Designing a minibinder against a Novosphingobium phage ABA sandwich protein

A methionine on a target strand, with an isoleucine and a tryptophan nearby, marks the binding site on this phage ABA sandwich domain-containing protein from Novosphingobium. An 81-residue minibinder lays its second helix across that site.

Target sequence: MSSTLHIVRKQADGTHEDISLEEWKQAVAGHEGLRLSDGDARQVNPLTHEIITMPNRGGDAEVWREDCQDWIRVFWWSPEGYVSFPAPDAREQEKALSLARSLALRLNAKIYDDAGAETD

Starting binder: MVIYRIGGKSYYLGIPLDGGKVVTVSFSEPTTSPAEARRQLEEAREIVKDALRRADPDDEPKVRFYHFLIRLLEDILVDVR

Co-folded model of the target and the binder:
Amino acid sequence: MSSTLHIVRKQADGTHEDISLEEWKQAVAGHEGLRLSDGDARQVNPLTHEIITMPNRGGDAEVWREDCQDWIRVFWWSPEGYVSFPAPDAREQEKALSLARSLALRLNAKIYDDAGAETD
Amino acid sequence: MVIYRIGGKSYYLGIPLDGGKVVTVSFSEPTTSPAEARRQLEEAREIVKDALRRADPDDEPKVRFYHFLIRLLEDILVDVR
């Protein structure tokens, strides 16, 4: 079972075609309920309460969640020219994947798992 | 305890387990073999993936933390290639 999914654009011959940071930013700007994140990603270790940070390479994006009335960081752009997001668990898969599919369509891309298999 | 060093010299990763224990996964800076460094990083990623599979999916803080660790390891793998 994959833990991370990837939005990847491929040419007709199956080779990788980069999604540029600028293209990604424009796709994010075109979606309600989605926005670019400010600053580095931060996460608390729930056992030790230590905070770990990692750089925002310019393309972290957050999704508005009505249930918590807050923005949740979900997508990040890679310098290798694709976008990643956490694989949703089966109970929430339909909602989380709906947004990712819309973004993939806009970018002329598809969603792949860790093994490189298309997930639709 | 989780210790993370940026710059590619050493990587330390704490994996929280049930019962308040933390398993530390660490490896040396890649020496002269990028393939060896990649194997070590990929092994660490598999440990975190296994922890994520075992986690209670309703324990959102833990699930988010494991996804964050996987993301961190993948980001380091970009730099090691």
């Amino acid at each position: 079972m994959s833990s991370t999914l990837h939005i990847v654009r491929k040419q007709a011959d199956g080779t990788h075609e980069d999604i540029s940071l600028e293209e990604w930013k424009q796709a994010v700007a075109g979606h309600e309920g989605l926005r670019l994140s400010d600053g580095d990603a931060r996460q608390v270790n729930p056992l030790t309460h230590e905070i770990i940070t990692m750089p925002n390479r310019g393309g972290d994006a957050e999704v508005w969640r009505e249930d918590c009335q807050d923005w949740i960081r979900v997508f990040w752009w890679s310098p290798e020219g694709y976008v990643s997001f956490p694989a949703p668990d089966a109970r929430e898969q339909e909602k989380a994947l709906s947004l990712a599919r819309s973004l993939a369509l806009r970018l002329n891309a598809k969603i792949y798992d860790d093994a490189g298999a298309e997930t639709d | 305890m989780v210790i993370y060093r940026i710059g590619g010299k050493s990587y330390y990763l704490g994996i929280p387990l049930d019962g308040g224990k933390v398993v530390t996964v660490s490896f040396s800076e890649p020496t002269t073999s990028p393939a060896e460094a990649r194997r070590q990083l990929e092994e660490a990623r598999e440990i975190v993936k296994d922890a994520l599979r075992r986690a209670d999916p309703d324990d959102e803080p833990k699930v988010r933390f494991y996804h964050f660790l996987i993301r961190l390891l993948e980001d380091i793998l970009v730099d090691v290639r």

All structures and effects described here are computed predictions, plausible but untested by experiment. Every substitution is made in the binder, and each variant is compared with its parent, the best design so far.

1. What follows from changing methionine 1 to glutamine, in the first strand? Prediction: The substitution is predicted to strengthen binding, and is carried forward. Either side chain only grazes the target's Glu50, so the benefit may be indirect: binder residues Ile15, Pro16 and Phe68 gain packing against the target's Ile52, Thr48 and Arg42, respectively.

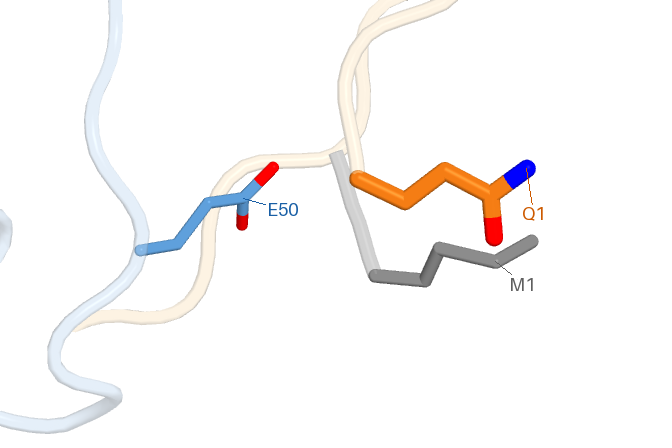
Methionine 1 (old, gray) to glutamine (new, orange), with target Glu50 (blue). Here and below, any dashes link polar atoms that lie close in one sampled model; the text goes by what most predictions agree on, which may be fewer bonds.

2. What comes of changing lysine 62 to tyrosine and arginine 71 to methionine, both in the second helix? Prediction: The pair is expected to enhance affinity, and this variant becomes the parent. Tyr62 rests on the target's Pro46, which lysine hardly reaches. Met71 gives up a salt bridge to target Asp60, keeps Met54 and Trp76, and adds Thr4, Ser84, Phe85 and Pro86. The binder's Glu74 also gains hydrogen bonds to target His6 and Ser84. A closer fit may outweigh the lost charge pair, but neither substitution can be credited alone.

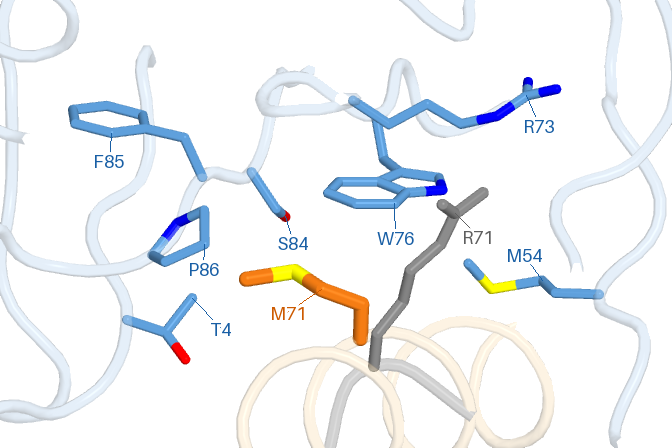
Arginine 71 to methionine, with target residues including Met54, Trp76 and Pro86.

3. How does leucine 72 to tyrosine fare in the second helix? Prediction: Affinity is expected to hold steady, and the parent stays. Leucine touches the target's Met54, while the larger ring also reaches Ile52. There seems to be room for bulk here, but no reward for it.

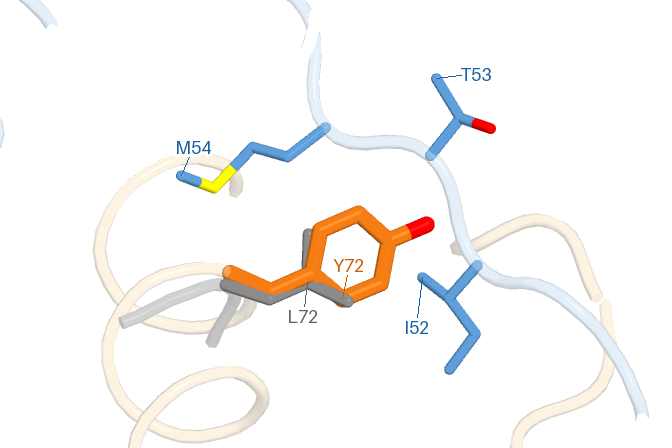
Leucine 72 to tyrosine, with target Ile52, Thr53 and Met54.

4. What about glycine 20 to tyrosine, in the third strand? Prediction: Binding is predicted to stay much the same, so glycine remains. Neither residue makes lasting contact with the target, which probably explains the indifference.

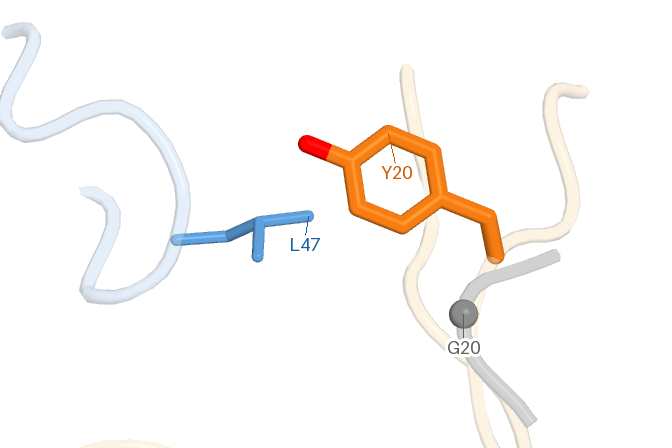
Glycine 20 to tyrosine, with target Leu47.

5. What if the second helix changes phenylalanine 68 to isoleucine and aspartate 75 to glutamate? Prediction: This is predicted to weaken binding greatly, and both substitutions are dropped. Phe68 spans the target's Ala41, Gln43, Ile52, Thr53 and Met54, whereas isoleucine meets only Gln43 and Trp76. Glu75 preserves the salt bridge to target Arg57 but loses a backbone hydrogen bond to it. Losing a broad ring across the target's strands is the likelier cause, though both changes may contribute.

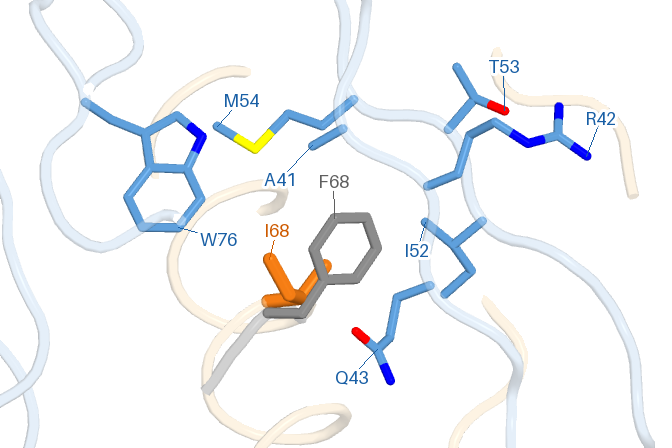
Phenylalanine 68 to isoleucine, with target residues including Gln43, Ile52 and Trp76.

6. How do leucine 13 to phenylalanine, in the second strand, and phenylalanine 65 to valine, in the second helix, act together? Prediction: Little change in affinity is expected, and neither is kept. Val65 holds the target's Pro46 and adds Gln43, but releases Val44, Asn45 and Ile52. The binder's Phe13 and Leu69 now touch Ile52 instead.

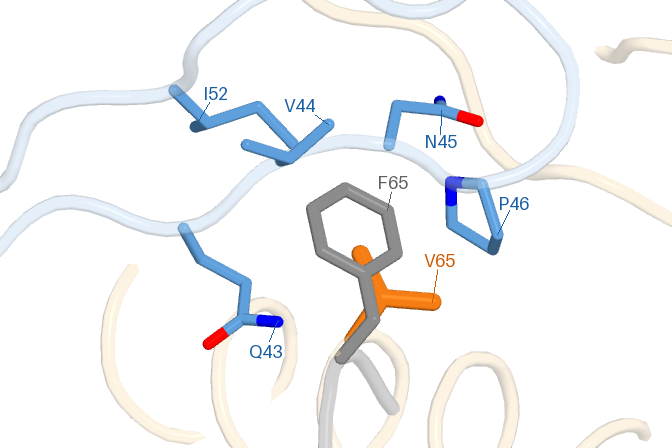
Phenylalanine 65 to valine, with target Gln43 through Pro46 and Ile52.

7. What does phenylalanine 65 to valine do alone? Prediction: It is predicted to leave binding about level, and the parent stands. Valine again sits against target Gln43 and Pro46. A smaller hydrophobic side chain apparently suffices, without help from Phe13.

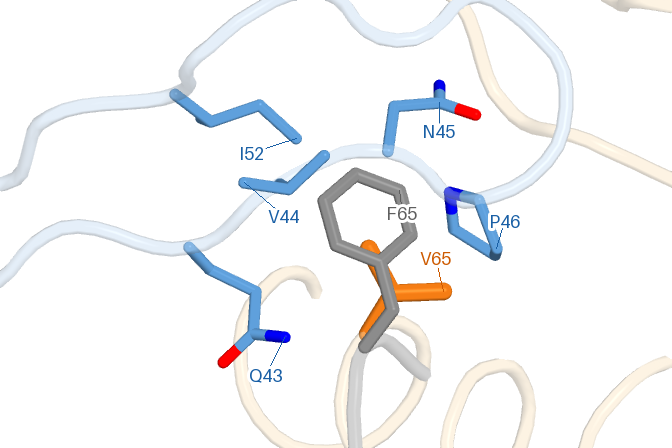
Phenylalanine 65 to valine, with target residues including Gln43 and Pro46.

8. What results from glutamine 1 to histidine? Prediction: Similar affinity is expected, so glutamine stays. Histidine packs against the target's Glu50 and forms a hydrogen bond with it. Such a bond at the chain's end may gain little over bonding to water.

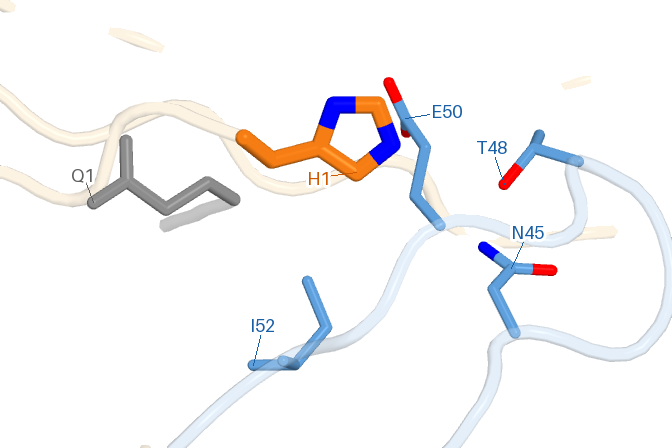
Glutamine 1 to histidine, with target Asn45, Thr48, Glu50 and Ile52.

9. How do phenylalanine 65 to leucine and aspartate 79 to lysine fare in the second helix? Prediction: Together they are predicted to diminish binding, and are discarded. Leu65 retains target Asn45 and Pro46 but loses Val44 and Ile52. Lys79 replaces a salt bridge to target Arg57 with a positive charge beside it. Since position 65 tolerates valine, repulsion is the more plausible cause.

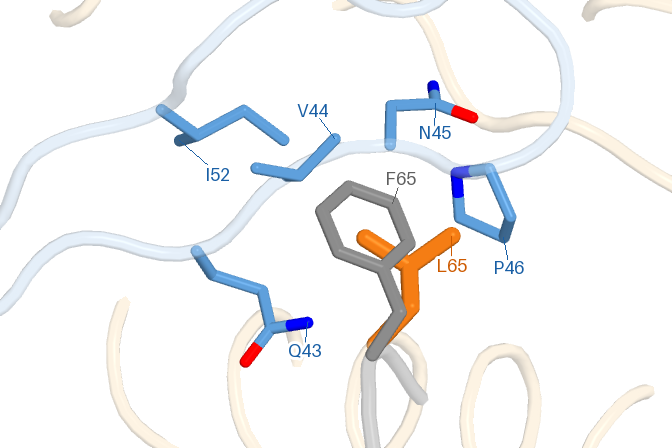
Phenylalanine 65 to leucine, with target residues including Asn45, Pro46 and Ile52.

10. What is the effect of tyrosine 62 to leucine? Prediction: No clear shift in binding is predicted, and tyrosine is retained. Leucine still covers the target's Pro46 and also reaches Leu47, suggesting that this loop does not require an aromatic partner.

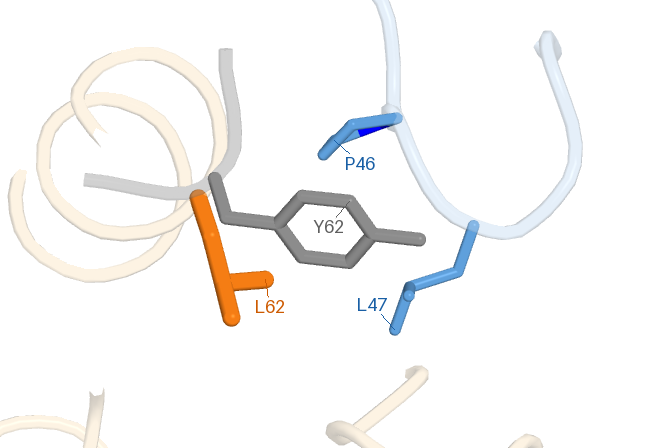
Tyrosine 62 to leucine, with target Pro46 and Leu47.

11. What happens with leucine 72 to proline and aspartate 79 to glycine? Prediction: These substitutions are expected to reduce affinity sharply, and are not kept. In the parent, Leu72 contacts target Met54 and Asp79 pairs with Arg57. The variant cannot be placed reliably on the target, so its contacts are unknown. Proline lacks the backbone hydrogen a helix needs and glycine adds flexibility, so the second helix may be destabilized.

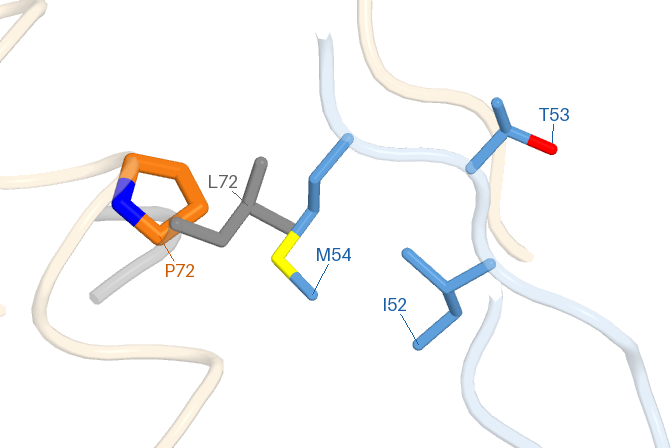
Leucine 72 to proline, with target Ile52, Thr53 and Met54.

12. What of lysine 21 to serine and valine 22 to glutamate, in the third strand? Prediction: Binding is predicted to remain comparable, leaving the parent in place. Neither original residue steadily engages the target. Glu22 now leans on target Leu47 and Ser21 brushes it, but polar groups probably offer a leucine little.

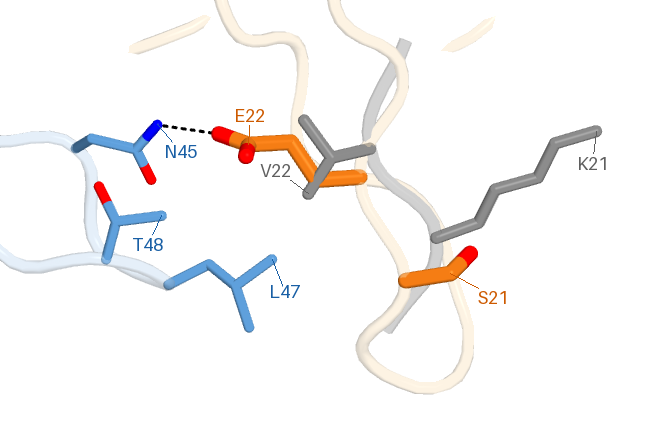
Lysine 21 to serine and valine 22 to glutamate, with target Asn45, Leu47 and Thr48.

13. How do leucine 13 to tyrosine, in the second strand, and valine 63 to isoleucine, in the second helix, perform? Prediction: Expected affinity is essentially unchanged, and neither is adopted. Both positions lack consistent target contact before and after.

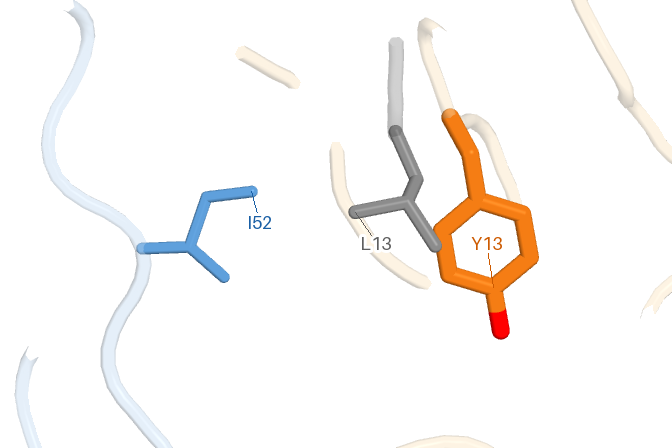
Leucine 13 to tyrosine, with target Ile52.

14. What follows from leucine 52 to phenylalanine, in the first helix, with phenylalanine 68 to valine? Prediction: The combination is predicted to weaken binding, so the parent remains. The binder's Phe52 settles against target Ser2 and Ser3, where leucine only skims Ser3. Val68 keeps target Gln43 and Ile52 and adds Trp76, but loses Ala41, Thr53 and Met54. The binder's Met71 also sheds contacts. As in variant 5, the missing ring at 68 is the likely, though unisolated, cause.

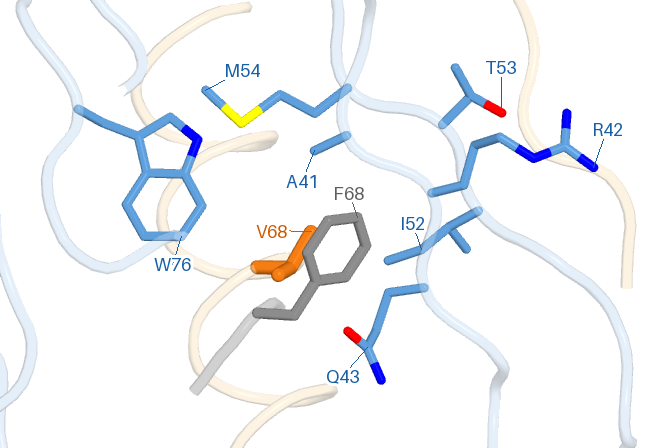
Phenylalanine 68 to valine, with target residues including Ala41, Gln43 and Met54.

15. What comes of isoleucine 3 to valine, in the first strand, with methionine 71 to glutamine? Prediction: The pair is predicted to boost binding, and is carried forward. Position 3 has no stable target contact either way. Gln71 keeps target Met54 and Trp76 while losing Thr4, Ser84, Phe85 and Pro86, and the binder's Glu60 gains a salt bridge to target Arg91. That bridge may help, but the contacts do not clearly explain the gain or show which substitution supplies it.

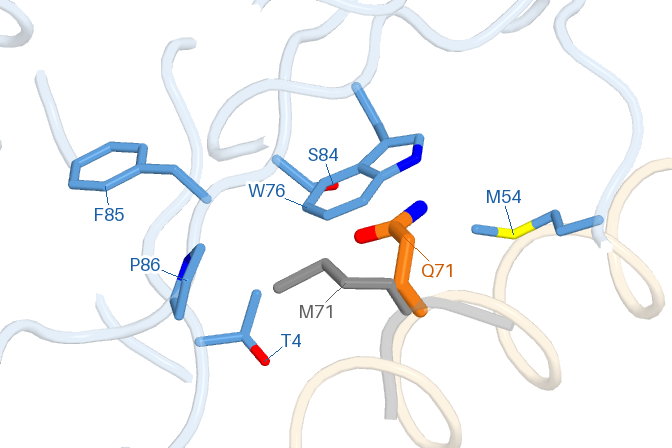
Methionine 71 to glutamine, with target residues including Met54, Trp76 and Ser84.

16. How do phenylalanine 65 to alanine and leucine 72 to alanine act together? Prediction: They are expected to reduce affinity severely, and are set aside. Ala65 keeps only target Pro46, although Ala72 still touches Met54. The binder's second strand also changes partners: Ile15 leaves target Ile52, and Pro16 trades Thr48 and a backbone hydrogen bond to Asn45 for Pro46 and Leu47. Trimming both side chains probably removes too much hydrophobic packing.

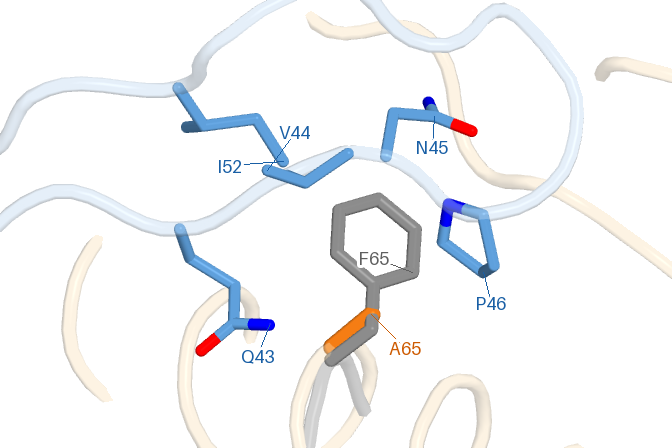
Phenylalanine 65 to alanine, with target Gln43 through Pro46 and Ile52.

The best design is variant 15, which carries Gln1, Val3, Tyr62 and Gln71 and is predicted to bind far more strongly than the starting binder.

Final binder: QVVYRIGGKSYYLGIPLDGGKVVTVSFSEPTTSPAEARRQLEEAREIVKDALRRADPDDEPYVRFYHFLIQLLEDILVDVR

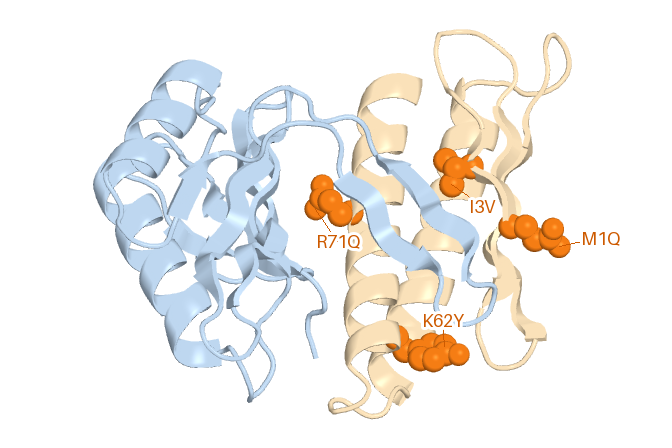
The final complex, with the target pale blue, the binder pale orange and side chains that differ from the start as orange spheres.

The predictions favor a binder helix that lays hydrophobic side chains over the target's Pro46, Ile52 and Met54. Position 68 appears to need phenylalanine's broad ring. Its neighbors are more forgiving: phenylalanine or valine serves at 65, and leucine or tyrosine at 62 and 72. At 71, facing target Met54 and Trp76, the best designs carry an uncharged side chain, though each arrives with a second substitution. Aspartates at 75 and 79 suit the target's Arg57, and Gln1 or His1 is favored over Met1. The changes to avoid, each seen only in combination, are smaller branched residues at 68, a positive charge at 79, helix breakers at 72 and 79, and alanine at both 65 and 72.